Side-chain swaps in a minibinder against a nucleotidyltransferase domain

The target is a nucleotidyltransferase domain-containing protein from a Phycisphaerales bacterium.

Target sequence: MHPLIAEKLGQIQALCRRHAVARLWLIGSGAEGSSFDPSRSDVDFVVEFLPEAMSMPRHPYFDLLAEFERLLGRKVDLISESAIENRYFRRAVESTKVAVYAAA

Starting binder sequence: QALLAESRVVARRSRARGRREALLEARRYADGSIRGAILLIEYLPDGRARVYPRIRDYDSVEEAVRDFERIAAAFLAEQ

All structures and binding outcomes described here are computed predictions rather than measurements.

Step 1. With the starting design as the parent, meaning the best design so far, what follows from swapping binder Tyr29 to Arg on strand 2 and Ile41 to Phe on strand 3?

Result: Predicted binding is far weaker, and the parent stays. Tyr29 hydrogen bonds to and rests against target Glu69, while Ile41 touches target Met54. Arginine might seem a natural partner for glutamate, but the variant cannot be placed reliably on the target, and neither swap can be blamed alone.

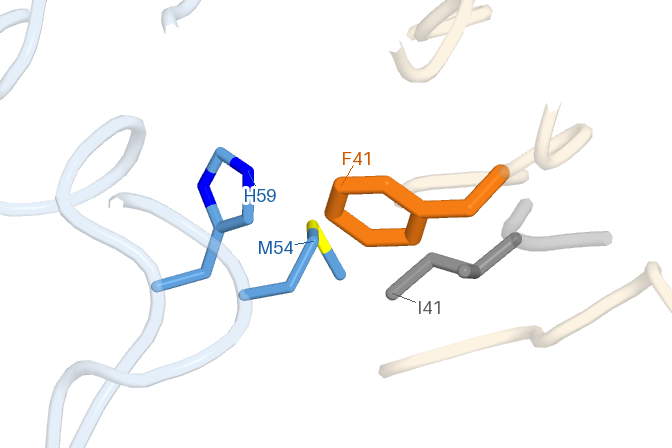
Binder Ile41 to Phe beside target Met54 and His59, with the old side chain gray, the new one orange and target residues blue. These views use one predicted model apiece and draw its polar contacts as dashes; only those that persist from model to model count as bonds in the text.

Step 2. How does the binder fare with Glu25 to Asp and Arg27 to Gly, both on strand 2?

Result: It is predicted to bind far worse, so both swaps are dropped. In the parent, Glu25 forms a salt bridge with target Arg58 and lies against target Phe62, and Arg27 covers target Ala66. The variant's position is uncertain. Aspartate's shorter reach could matter, as could glycine's missing side chain and tendency to loosen strands.

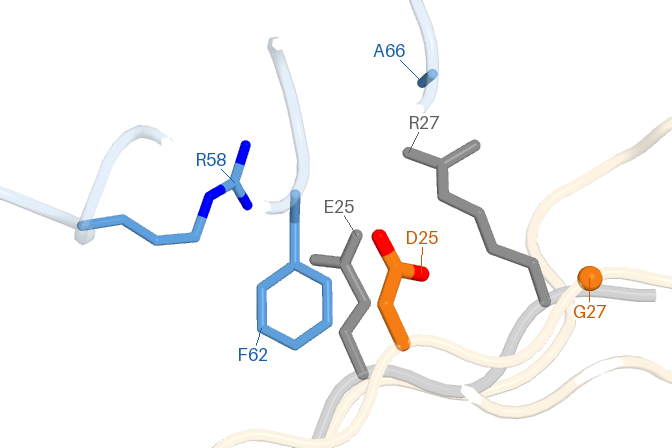
Binder Glu25 to Asp and Arg27 to Gly, with target Arg58, Phe62 and Ala66.

Step 3. What does Val51 to Leu do on the binder's strand 4?

Result: Predicted affinity increases, and this design becomes the parent. Both residues make backbone hydrogen bonds to target Ser80 and Ser82, but the longer leucine also reaches target Phe49. Covering that hydrophobic ring plausibly explains the gain. Elsewhere, binder Leu4 settles against target Arg74 and Lys75, while binder Ala5 and Tyr29 lose some packing.

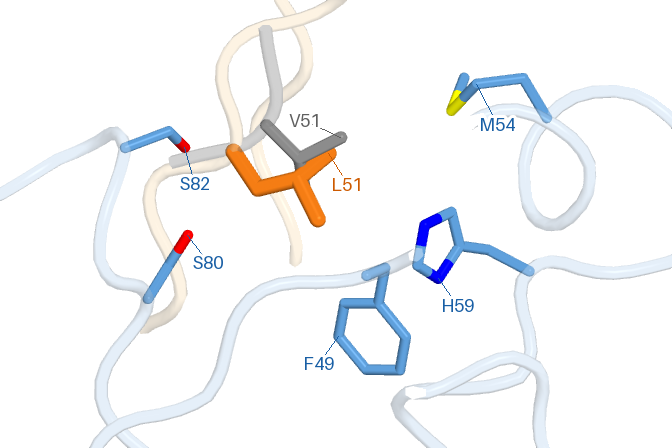
Binder Val51 to Leu, with target Phe49, Met54, His59, Ser80 and Ser82.

Step 4. What happens when binder strand 2 takes Arg27 to Lys and Tyr29 to Phe?

Result: Predicted affinity decreases sharply, and the parent is retained. Phenylalanine lacks the hydroxyl that lets Tyr29 hydrogen bond to target Glu69, and lysine keeps the charge but changes the shape of the residue over target Ala66. Either could matter, but there is no dependable model of the new contacts.

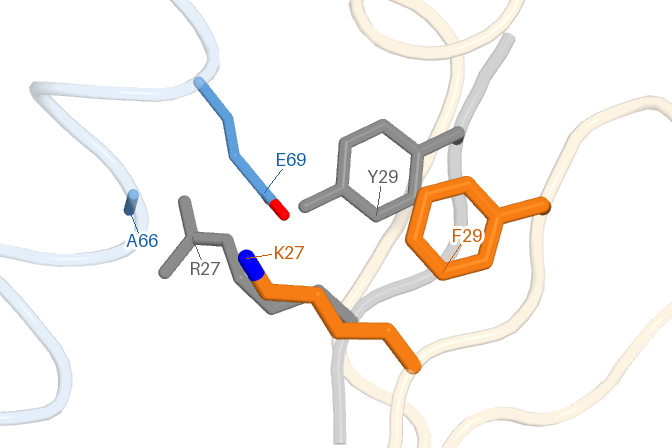
Binder Arg27 to Lys and Tyr29 to Phe, with target Ala66 and Glu69.

Step 5. What is the effect of Gln1 to Asn, at the tip of the binder's N-terminal loop?

Result: Predicted binding is about the same, and the parent stays. Gln1 has no lasting partner in the parent. The shorter amide touches target Gly73, a contact that seems to add little.

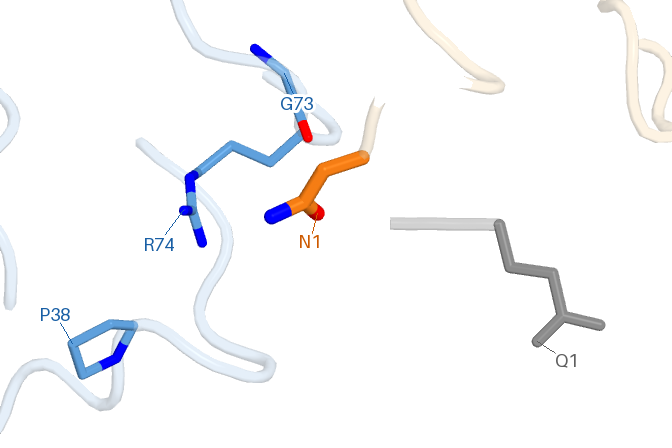
Binder Gln1 to Asn near target Pro38, Gly73 and Arg74, with the old binder laid onto the new pose.

Step 6. In the same binder loop, how does Ala5 to Leu turn out?

Result: The variant is predicted to bind much worse and is set aside. Ala5 only grazes target Arg70, and leucine finds no stable partner. Binder Leu4 loses its hold on target Arg74 and Lys75, suggesting that the added bulk displaces the loop. New contacts, including a hydrogen bond from binder Ser33 to target Lys75, do not compensate.

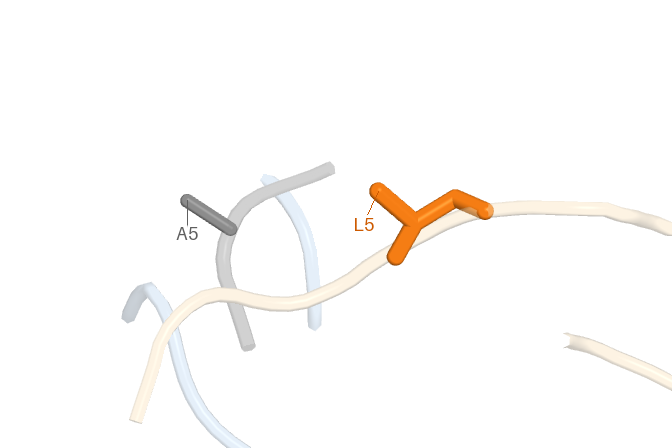
Binder Ala5 to Leu, with the old binder laid onto the new pose and no target residue close enough to draw.

Step 7. What if that loop takes Gln1 to Asn together with Ala5 to Gly?

Result: Predicted binding is stronger, and both swaps join Leu51 in the new parent. Asn1 merely brushes target Ser39, Arg40 and Lys75, and Gly5 makes no persistent contact. However, binder Leu4 gains a backbone hydrogen bond with target Gly73, and binder Ile55 meets target Asp77. Since Asn1 alone changes little, the gain appears to need Gly5, alone or in combination. Its flexibility may let the loop lie closer to the target.

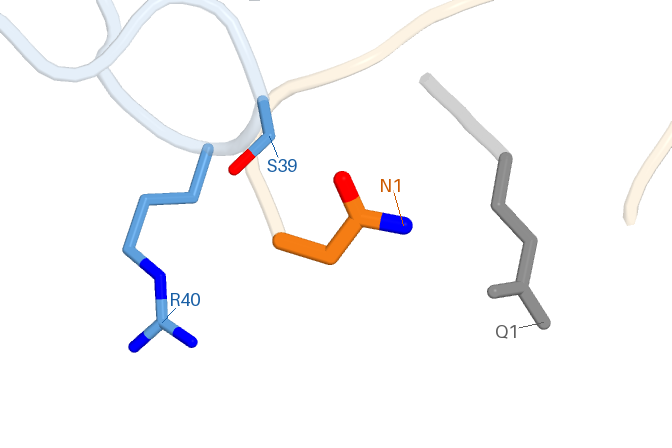
Binder Gln1 to Asn near target Ser39 and Arg40, with the old binder laid onto the new pose.

Step 8. How does the binder respond to Leu4 to Glu in the loop and Leu39 to Val on strand 3?

Result: Predicted affinity decreases greatly, and neither swap is kept. Leu4 lies against target Glu69, Arg74 and Lys75 and bonds to the backbone of target Gly73. Glutamate holds none of these, despite the positive charges nearby. Val39 still meets target Tyr61 and Phe62 but loses His59. Reduced packing at either site could be responsible.

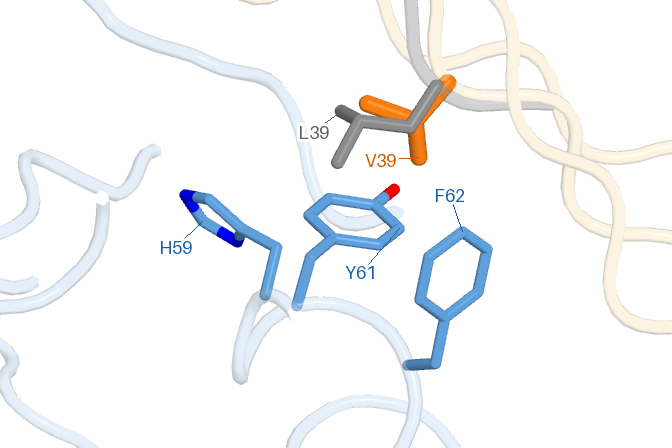
Binder Leu39 to Val, with target His59, Tyr61 and Phe62.

Step 9. What comes of Leu51 to Ala on binder strand 4?

Result: Predicted binding is much weaker, so leucine remains. Alanine loses target Phe49, scarcely reaches target His59, and no longer makes the backbone hydrogen bonds to target Ser80 and Ser82. Binder Leu4 also loses contacts. The leucine side chain may therefore help seat the whole binder.

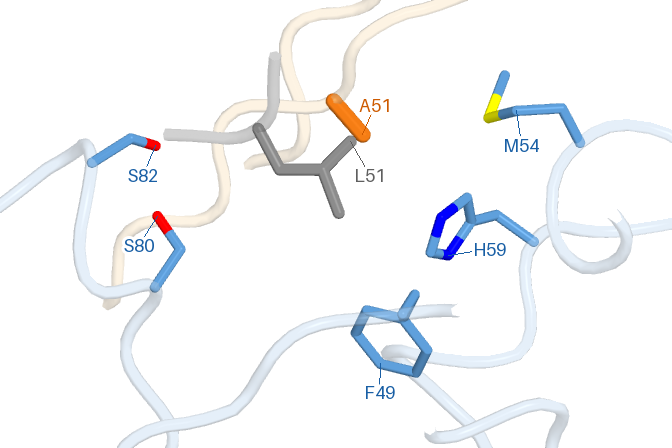
Binder Leu51 to Ala, with target Phe49, Met54, His59, Ser80 and Ser82.

Step 10. What about binder Arg35 to Gln on strand 3, paired with Tyr52 to Met on strand 4?

Result: This design is predicted to bind far worse and is discarded. Arg35 forms a salt bridge with target Glu69, lies along target Lys75 and hydrogen bonds to the backbone of target Val76, while Tyr52 covers target Ala83. Neutral glutamine cannot form a salt bridge, but the variant has no reliable placement, and the loss could come from either swap.

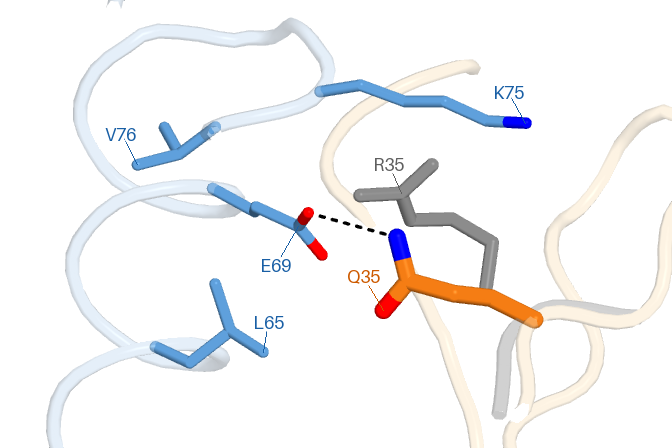
Binder Arg35 to Gln, with target Leu65, Glu69, Lys75 and Val76.

Step 11. How do Ala2 to Pro in the loop and Val10 to Ala on strand 1 affect the binder?

Result: Predicted affinity is essentially unchanged, and the parent stands. Ala2 makes backbone hydrogen bonds with target Arg40 and Lys75. Proline, which has no backbone NH to donate, only skims that region. Binder position 10 has no steady partner either way. The contacts do not explain why losing those bonds costs so little.

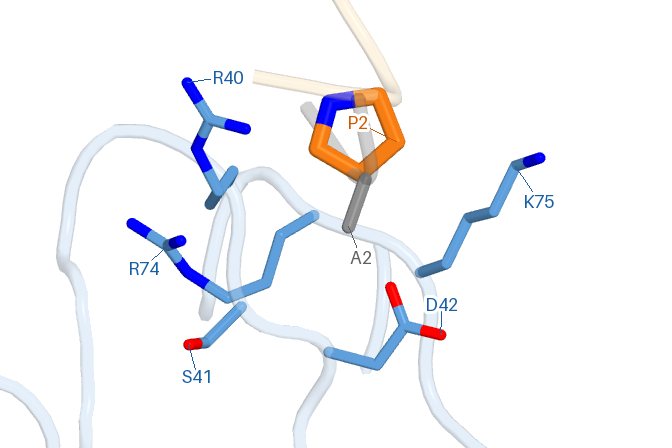
Binder Ala2 to Pro, with target Arg40, Ser41, Asp42, Arg74 and Lys75.

Step 12. What follows from binder Tyr43 to Phe on strand 3 and Ile55 to Leu on strand 4?

Result: Predicted binding holds about level, and the swaps are not carried forward. Either ring rests on target Met54, and leucine meets target Leu65 and Asp77 as isoleucine does. Neither the hydroxyl nor the exact branching seems important.

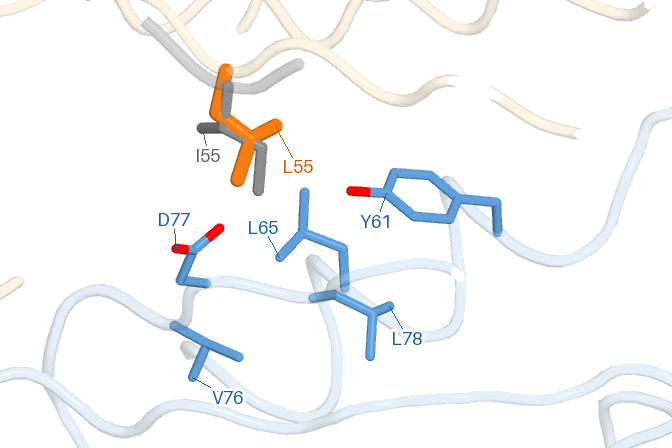
Binder Ile55 to Leu, with target Tyr61, Leu65, Val76, Asp77 and Leu78.

Step 13. On binder strand 4, what is the outcome of Ala49 to Gln with Leu51 to Met?

Result: Predicted binding is weaker, leaving the parent in place. Gln49 touches target Met54, as alanine does. Met51 keeps target Phe49 and the backbone hydrogen bonds but trades target His59 for Tyr61 and Ser80, and binder Ile55 loses target Asp77. Methionine's flexibility or a polar amide beside a hydrophobic partner might account for the decline.

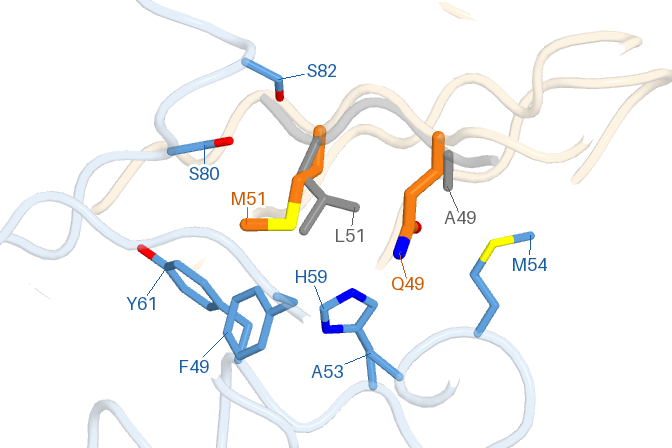
Binder Leu51 to Met and Ala49 to Gln, with target Phe49, Met54, His59, Tyr61 and Ser80.

Step 14. How does the binder do with Leu51 to Trp?

Result: It is predicted to bind much worse, and the swap is dropped. The large ring reaches target Val47, Phe49, Met54, Tyr61 and Ser80, but packing with target His59 and the hydrogen bond to target Ser82 disappear. Binder Leu4 loses much of its grip too. Tryptophan probably gains its contacts by pushing the binder out of position.

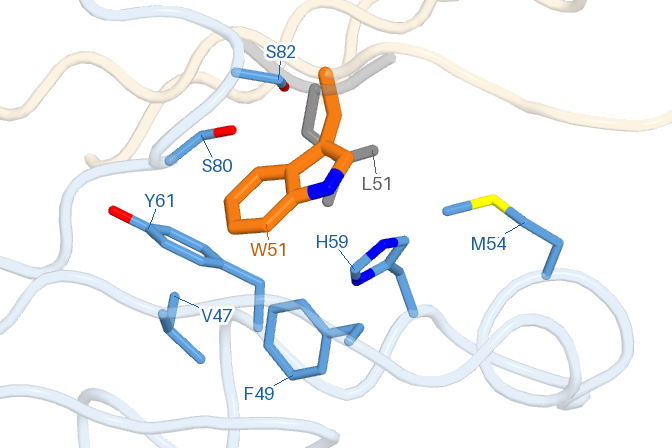
Binder Leu51 to Trp, with target Val47, Phe49, Met54, His59, Tyr61, Ser80 and Ser82.

Step 15. What happens with binder Ala2 to Gln in the loop and Arg12 to Tyr on strand 1?

Result: Predicted affinity decreases, so the parent stays. Tyr12 removes a positive charge near target Arg58 and lies against that residue and target Phe62, which looks favorable. Gln2, however, exchanges alanine's packing and backbone bonds for a hydrogen bond to target Pro38. Binder Asn1 gains a backbone bond to target Lys75, while binder Leu4 loses its bond to target Gly73. The rearranged loop may be the cost, though neither swap is tested alone.

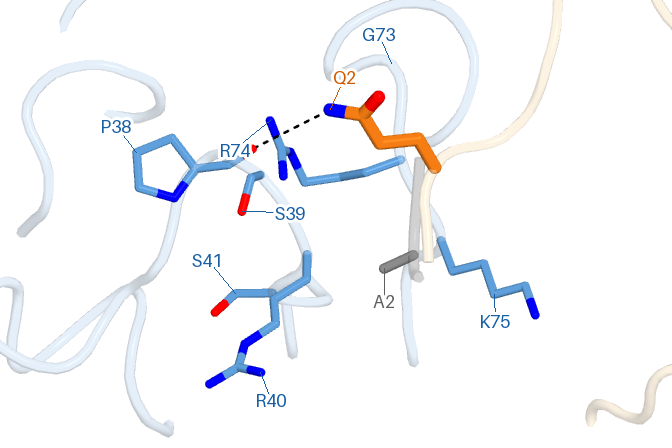
Binder Ala2 to Gln, with target Pro38, Arg40, Gly73 and Lys75.

Step 16. What does Leu51 to Ser do on binder strand 4?

Result: Predicted binding is far weaker, and leucine is kept. Serine retains the backbone hydrogen bond to target Ser82 but loses target Ser80, Phe49 and His59, and binder Leu4 again sheds contacts. A small polar side chain seems unable to cover this aromatic patch.

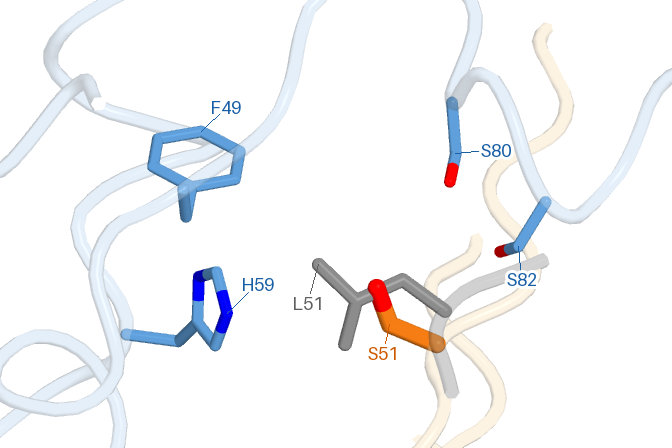
Binder Leu51 to Ser, with target Phe49, His59, Ser80 and Ser82.

The best design overall comes from step 7. It carries Gln1 to Asn, Ala5 to Gly and Val51 to Leu, has a confidently modelled interface, and is predicted to bind far better than the starting design.

Final binder sequence: NALLGESRVVARRSRARGRREALLEARRYADGSIRGAILLIEYLPDGRARLYPRIRDYDSVEEAVRDFERIAAAFLAEQ

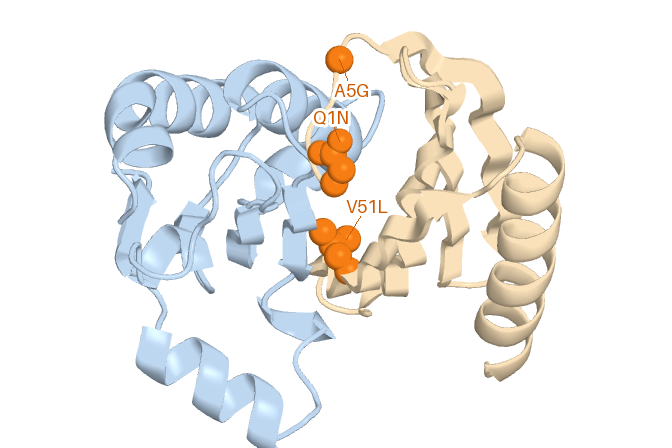
The final complex, with the target pale blue, the binder pale orange and side chains that differ from the start as orange spheres.

Against this target, the predictions most clearly favor leucine at binder position 51, where it covers target Phe49 and His59 while its backbone bonds to target Ser80 and Ser82. Valine does less well, and alanine, serine and tryptophan do far worse. They also favor an N-terminal loop that lays binder Leu4 against target Arg74 and Lys75, with glycine rather than a bulky residue at position 5, alongside Asn1.

The favored design also sets binder Leu39 against target His59, Tyr61 and Phe62, binder Glu25 against target Arg58, binder Arg27 over target Ala66, and binder Tyr29 and Arg35 against target Glu69. Evidence for these residues and Leu4 comes from paired swaps, but the predictions argue against shortening them or changing their charge or hydrogen bonding. Similar side chains appear acceptable at binder positions 43 and 55, an aromatic ring and a branched hydrophobe respectively. Above all, the predictions discourage added bulk that wins local contacts while unseating the loop or the backbone hydrogen bonds.